The target is an ester cyclase from Actinomycetota, possibly a single domain of the protein.

Target sequence: MSEDNKRLVRRALEEMYGQGDVALADEVVHADFVDHEPGHPSGPTGAESVKQTVQRLRSSFGDLRFDVQDEIAEGDKVVQRVIMSGRHTGPLMGSEPTGREFAVRHVYIWRIAEGKIVEHWGIRDDLGHLHQLGLLGASG

Starting minibinder sequence: GKSRMEIYLDPIEEGEPPQRVLMVYLYILEDLSLEAKEKKGTKEYKELMKQINEVFDIIEENKEKYSAHPLWKLLKKLMDKIKKEQ

Every structure and binding outcome described here comes from computation, with no experimental measurement behind it.

## Trial 1: Asp31

Binder Asp31 forms a salt bridge with target Arg56. If aspartate 31 to isoleucine were the only difference from the starting design, would binding remain the same?

Yes, it is predicted to stay about the same. Ile31 rests against target Pro38, His40 and Arg56, so nonpolar contact may make up for the lost charge pair. The starting design remains the running best.

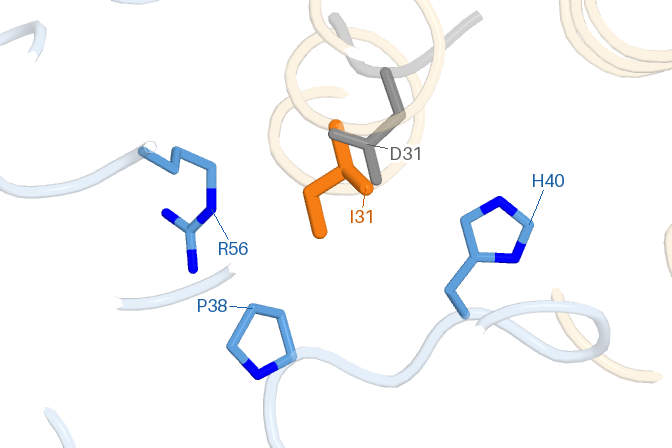
Aspartate 31 to isoleucine near target Pro38, His40 and Arg56, with the old side chain gray, the new one orange and target residues blue. In every panel, a dashed line is a polar contact in that particular model; the description keeps to bonds found in a majority of the models.

## Trial 2: Leu71

Binder Leu71, in the fourth helix, lies against target Leu127. Would leucine 71 to alanine hurt how this binder sticks to the target?

No, the prediction shows no real effect, and Leu71 stays. Alanine only grazes target Leu127 and Leu136, which suggests that a large side chain is optional here.

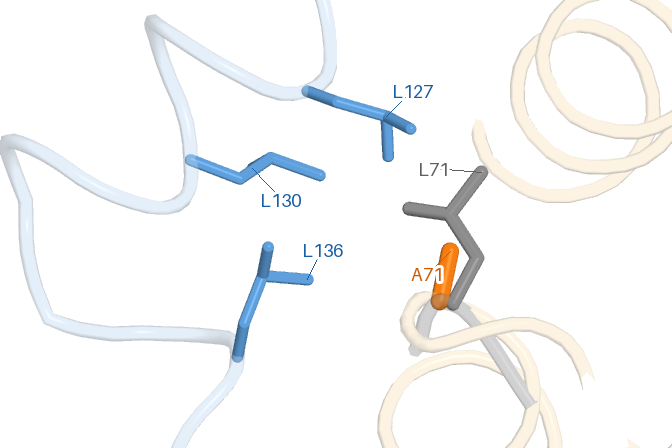
Leucine 71 to alanine, with target Leu127, Leu130 and Leu136.

## Trial 3: Ile7

In the binder's first helix, Ile7 touches target Pro41. Does isoleucine 7 to alanine help, hurt or make no difference?

It makes little predicted difference and is not kept. Ala7 has no lasting contact with the target, so the original contact with Pro41 probably contributes little.

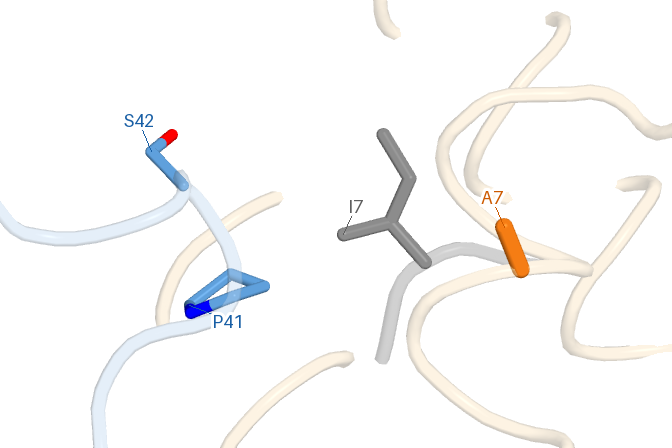
Isoleucine 7 to alanine, with target Pro41 and Ser42.

## Trial 4: Leu78

Binder Leu78, in the fourth helix, sits against target Met93. With leucine 78 to valine as the only change, would binding stay the same?

Yes, modelled binding is roughly unchanged, and the running best stands. Valine still reaches target Met93, and a shorter hydrophobic side chain seems sufficient beside that nonpolar partner.

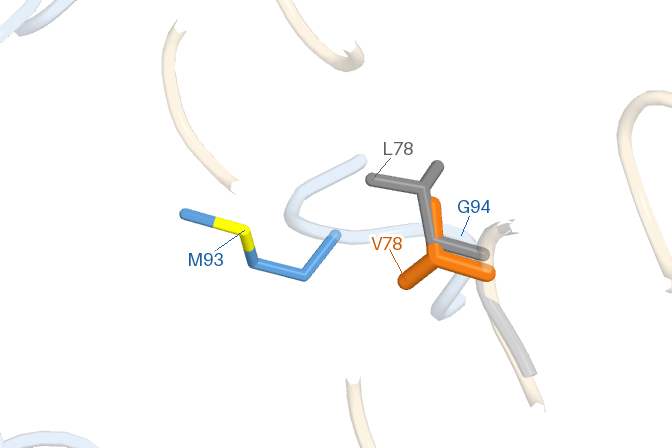
Leucine 78 to valine, with target Met93 and Gly94.

## Trial 5: Ile7

Binder Ile7 is still in place against target Pro41. Would isoleucine 7 to valine weaken the binder's hold?

No, it is expected to have little effect, so isoleucine stays. Valine preserves the Pro41 contact that alanine loses. Since both fare about equally, this contact appears dispensable.

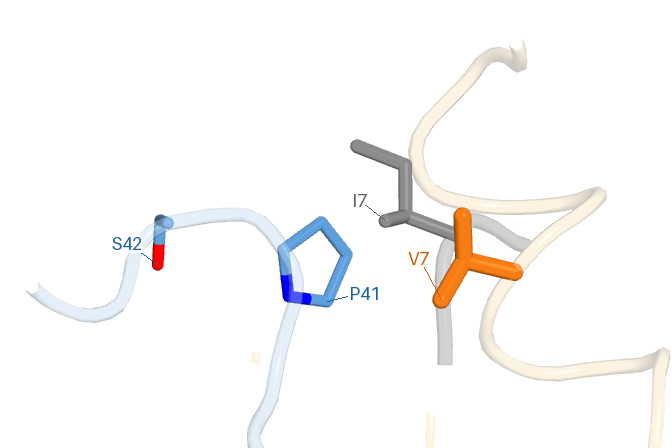
Isoleucine 7 to valine, beside target Pro41 and Ser42.

## Trial 6: Leu74

Binder Leu74, in the fourth helix, meets target Leu130. How would you rate leucine 74 to histidine: helpful, harmful or neutral?

It is harmful, with a large drop in predicted binding, and is discarded. His74 touches target Leu135 and hydrogen bonds to its backbone, but the Leu130 contact is gone. A polar ring is probably a poor replacement for leucine on this hydrophobic patch, even with a new hydrogen bond.

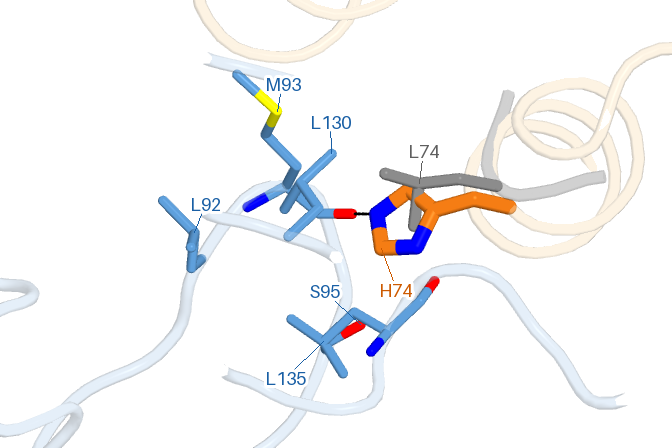
Leucine 74 to histidine, with target Leu92, Met93, Ser95, Leu130 and Leu135.

## Trial 7: Glu30

Binder Glu30, in the second helix, lies along target Met93 and hydrogen bonds to its backbone. If glutamate 30 to isoleucine were the only difference from the running best, would binding remain the same?

No, it is predicted to fall sharply, so Glu30 stays. The variant cannot be placed reliably on the target, leaving its contacts unknown. Isoleucine's side chain cannot hydrogen bond, and losing that link may be the cause.

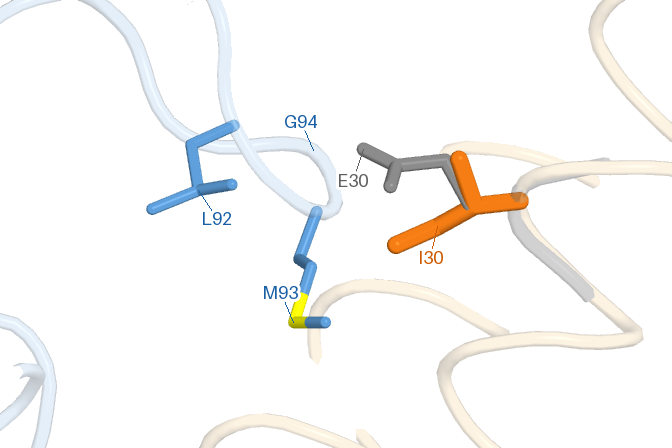
Glutamate 30 to isoleucine, overlaid on the earlier design's pose, with target Leu92, Met93 and Gly94.

## Trial 8: Lys81

In the binder's fourth helix, Lys81 touches target Gly94, hydrogen bonds to its backbone and forms a salt bridge with target Glu96. Would lysine 81 to methionine hurt binding?

No, the computed effect is negligible, and the running best is unchanged. Methionine keeps the Gly94 contact but neither polar interaction. Those may be worth little because water competes for the same groups.

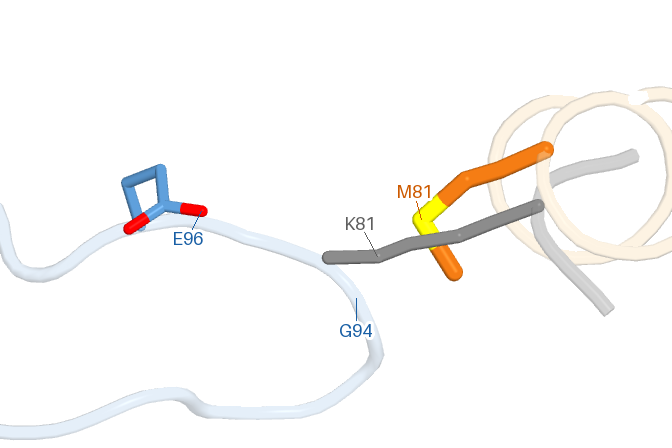
Lysine 81 to methionine, with target Gly94 and Glu96.

## Trial 9: Val55

Binder Val55, in the third helix, makes no consistent contact with the target. Is valine 55 to isoleucine helpful, harmful or neutral?

It is neutral in the prediction and is not carried forward. Ile55 also stays clear of the target, and a conservative substitution away from the interface presumably has little to alter.

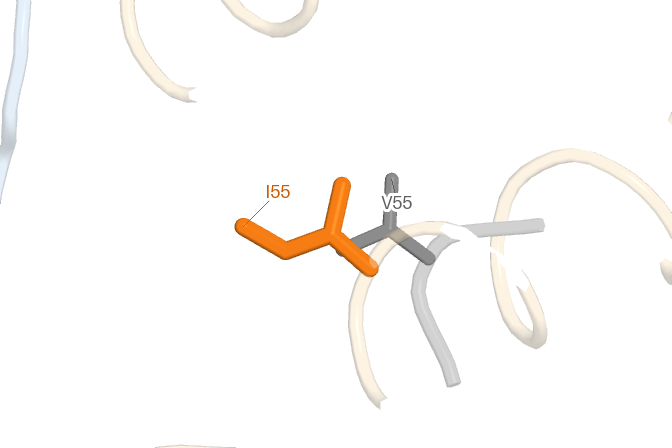
Valine 55 to isoleucine, with no target residue near enough to draw.

## Trial 10: Glu30

Binder Glu30 both touches target Met93 and hydrogen bonds to its backbone. With glutamate 30 to phenylalanine alone, would binding hold steady?

No, predicted binding is far weaker, and the substitution is dropped. No trustworthy bound arrangement emerges. An aromatic ring could in principle suit methionine, but like isoleucine it cannot supply glutamate's hydrogen bond, which may explain both results.

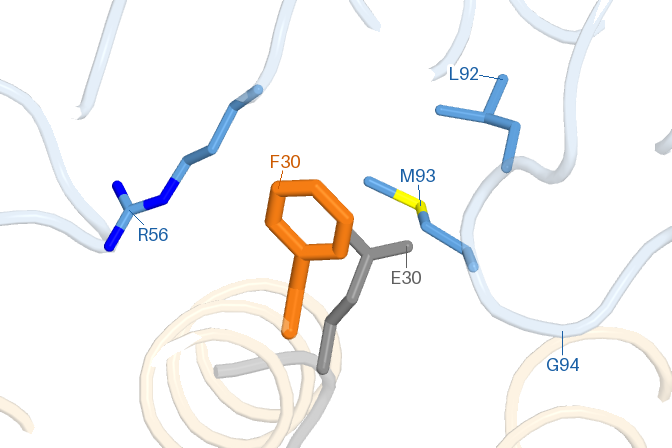
Glutamate 30 to phenylalanine, with target Arg56, Leu92, Met93 and Gly94.

## Trial 11: Lys81

Binder Lys81 reaches target Gly94 and Glu96. Would lysine 81 to tyrosine loosen the binder's grip?

No, the model shows no real change, and lysine stays. Tyrosine, like methionine, keeps the Gly94 contact without the hydrogen bond or salt bridge. This position appears to accept quite different side chains.

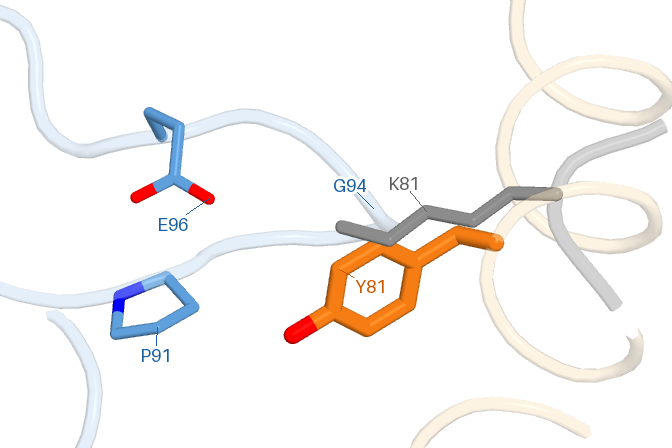
Lysine 81 to tyrosine, with target Pro91, Gly94 and Glu96.

## Trial 12: Glu30

Binder Glu30 still makes its hydrogen bond to the backbone of target Met93. Does glutamate 30 to leucine help, hurt or make no difference?

It hurts predicted binding greatly and is set aside. Again, the binder's placement is too uncertain to read contacts from. Leucine is close to glutamate in size and favors helices, so the missing polar group is a likelier shared explanation than bulk or helix strain.

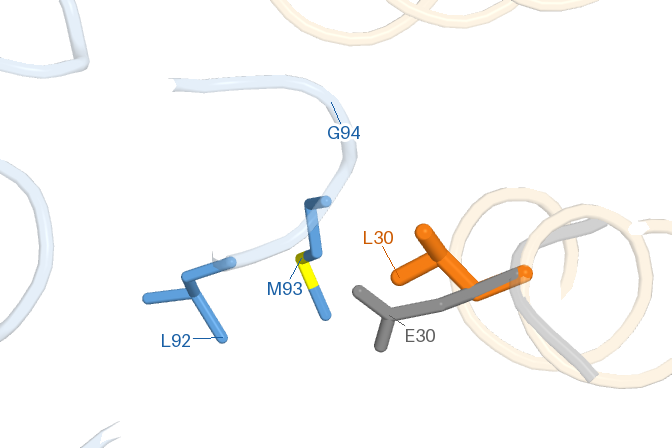
Glutamate 30 to leucine, overlaid on the earlier design's pose, with target Leu92, Met93 and Gly94.

## Trial 13: Arg20

Binder Arg20, in the second helix, forms a salt bridge with target Glu37. If arginine 20 to lysine were the only difference, would binding remain the same?

Yes, it is expected to be about equal, and Arg20 is retained. Lysine keeps the salt bridge and hydrogen bonds to the backbone of target His36. Either positively charged side chain seems to suit the acidic partner.

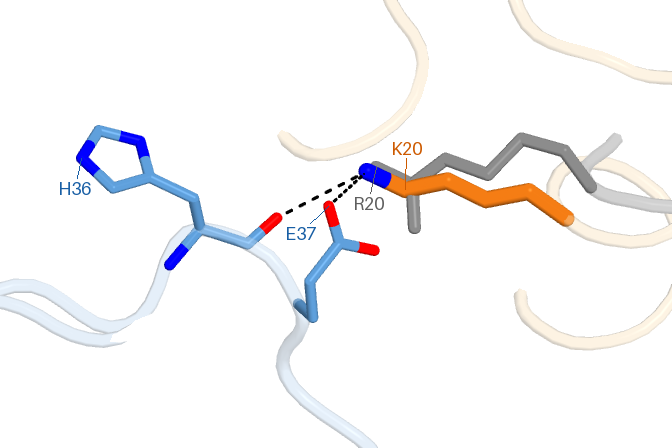
Arginine 20 to lysine, with target His36 and Glu37.

## Trial 14: Met23

In the binder's second helix, Met23 nestles against target Met93, Asp126 and Leu130. Would methionine 23 to tryptophan hurt how the binder sticks?

Yes, it is predicted to hurt, so methionine stays. Trp23 still touches target Asp126 and Leu130 and adds a hydrogen bond to Asp126, but no longer meets Met93. The rigid, bulky ring may fit this space less well than a flexible chain.

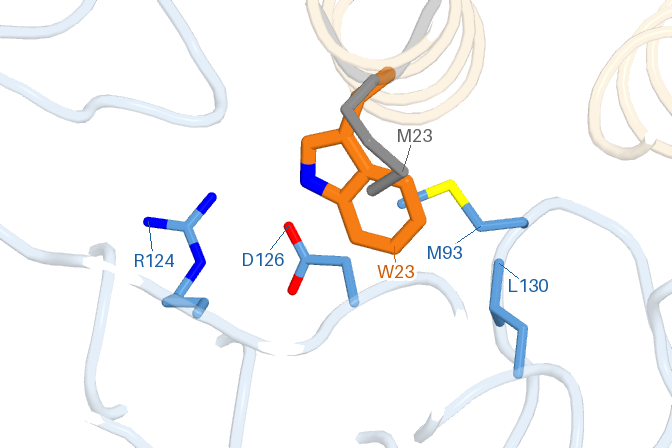
Methionine 23 to tryptophan, with target Met93, Arg124, Asp126 and Leu130.

## Trial 15: Arg4

Binder Arg4, in the first helix, only brushes target Ser42. How would you rate arginine 4 to lysine: helpful, harmful or neutral?

It is helpful: predicted binding improves, and the Lys4 design becomes the running best. Lysine makes no persistent contact with the target, and the contacts do not explain the gain.

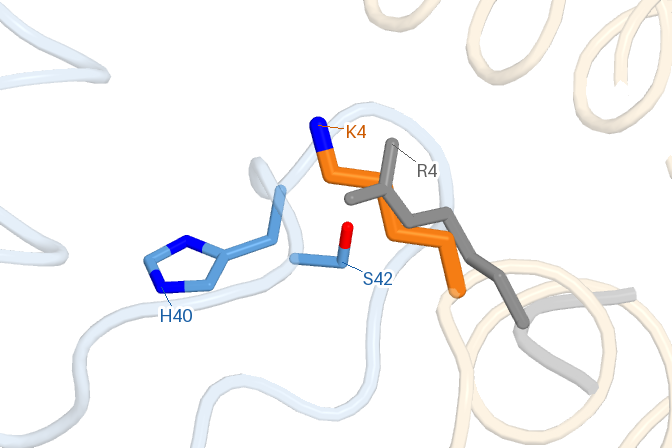
Arginine 4 to lysine, with target His40 and Ser42.

## Trial 16: Leu71

The running best now carries Lys4, and its Leu71 lies against target Leu127. With leucine 71 to valine as the only further change, would binding stay the same?

Yes, computed binding hardly moves, and leucine stays. Valine makes only glancing contact with target Leu127, Leu130 and Leu136. As with alanine, a smaller nonpolar residue seems adequate.

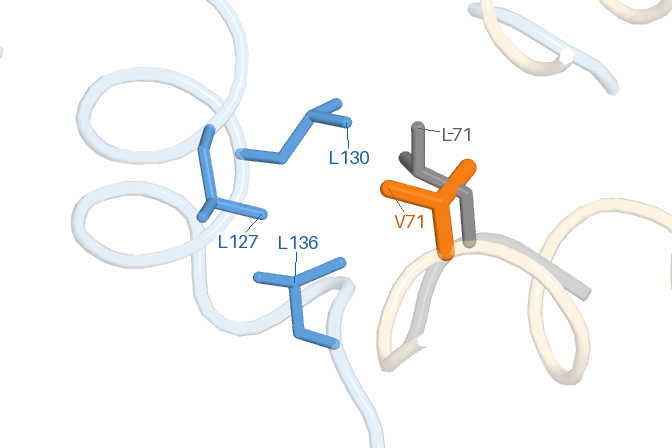
Leucine 71 to valine, with target Leu127, Leu130 and Leu136.

## Trial 17: Leu71

Binder Leu71 remains in contact with target Leu127. Would leucine 71 to glutamate weaken binding?

Yes, it is predicted to, and the substitution is not kept. Glu71 lies against target Leu127 and Leu136, while the binder's Arg20 and Val24 lose touch with target Pro38. Since alanine and valine are tolerated, the likely problem is a charge among leucines, which cannot replace the water it gives up.

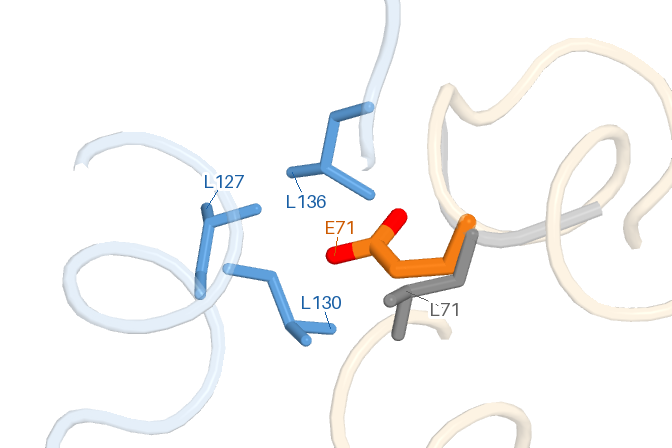
Leucine 71 to glutamate, with target Leu127, Leu130 and Leu136.

## Trial 18: Pro11

Binder Pro11, in the first helix, has no regular contact with the target. Does proline 11 to lysine help, hurt or make no difference?

It helps predicted binding, and the new running best carries both Lys4 and Lys11. Lys11 lies along target Glu37 and hydrogen bonds to the backbone of target Asp35 and Glu37. Its reach and positive charge probably suit this acidic loop, and removing proline may also steady the helix.

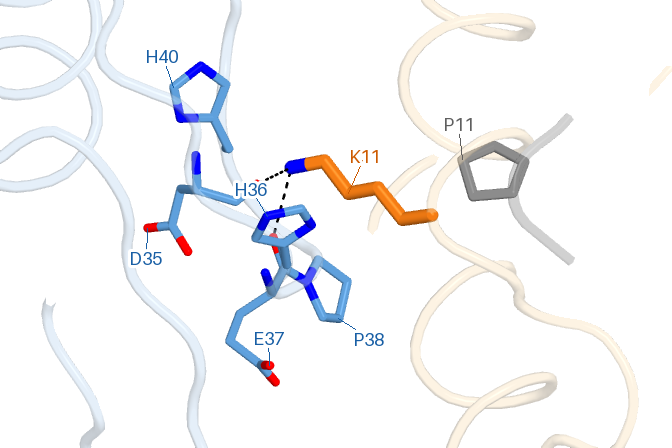
Proline 11 to lysine, with target Asp35, His36, Glu37, Pro38 and His40.

## Trial 19: Leu78

Binder Leu78 rests on target Met93. If leucine 78 to phenylalanine were the only difference from the running best, would binding remain the same?

Yes, it is predicted to be much the same, so leucine stays. Phenylalanine touches target Met93 and also Gly94, with no clear benefit. Together with valine, this suggests room for hydrophobic side chains of various sizes.

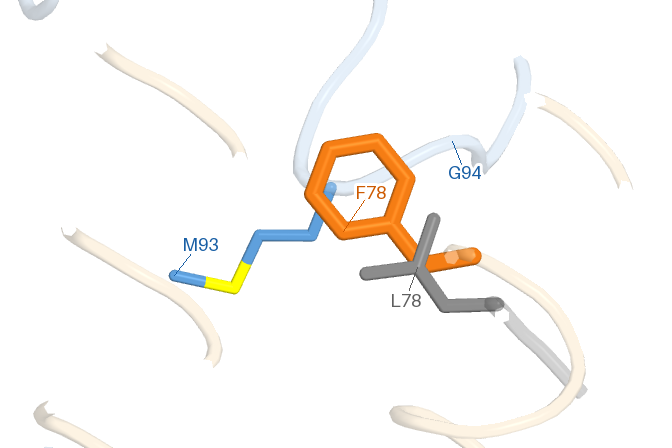
Leucine 78 to phenylalanine, with target Met93 and Gly94.

## What this target wants from a binder

The best design overall carries arginine 4 to lysine and proline 11 to lysine. It is predicted to bind far better than the starting design, and its interface is modelled with confidence.

Final sequence: GKSKMEIYLDKIEEGEPPQRVLMVYLYILEDLSLEAKEKKGTKEYKELMKQINEVFDIIEENKEKYSAHPLWKLLKKLMDKIKKEQ

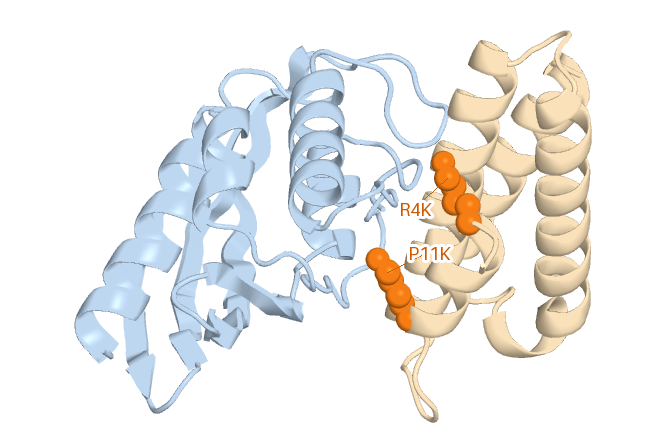
The final complex, with the target pale blue, the binder pale orange and the side chains that differ from the start as orange spheres.

The predictions favor a binder whose second and fourth helices cover target Met93, Leu127 and Leu130. Binder Leu26, Tyr27, Glu30 and Leu78 gather around Met93, while Met23 and Leu74 meet Leu130, although positions 26 and 27 are untested. The clearest preferences are glutamate at 30, probably for its hydrogen bond to the target backbone, and leucine over histidine at 74. Flexible methionine is favored over tryptophan at 23. Binder positions 71 and 78 accept nonpolar side chains of several sizes.

Beside the target's acidic loop at Asp35 and Glu37, the predictions favor long, positively charged binder residues: lysine at 11, and arginine or lysine at 20. Lysine is also favored at binder position 4, for reasons that remain unclear. Binder positions 7, 31, 55 and 81 tolerate the substitutions tried, and the salt bridges at 31 and 81 each appear dispensable.

The predictions argue against a hydrophobic replacement for binder Glu30, a bulky ring at 23, a polar ring at 74 or a negative charge at 71. They also show that a new hydrogen bond need not pay off when the side chain making it suits its nonpolar surroundings poorly.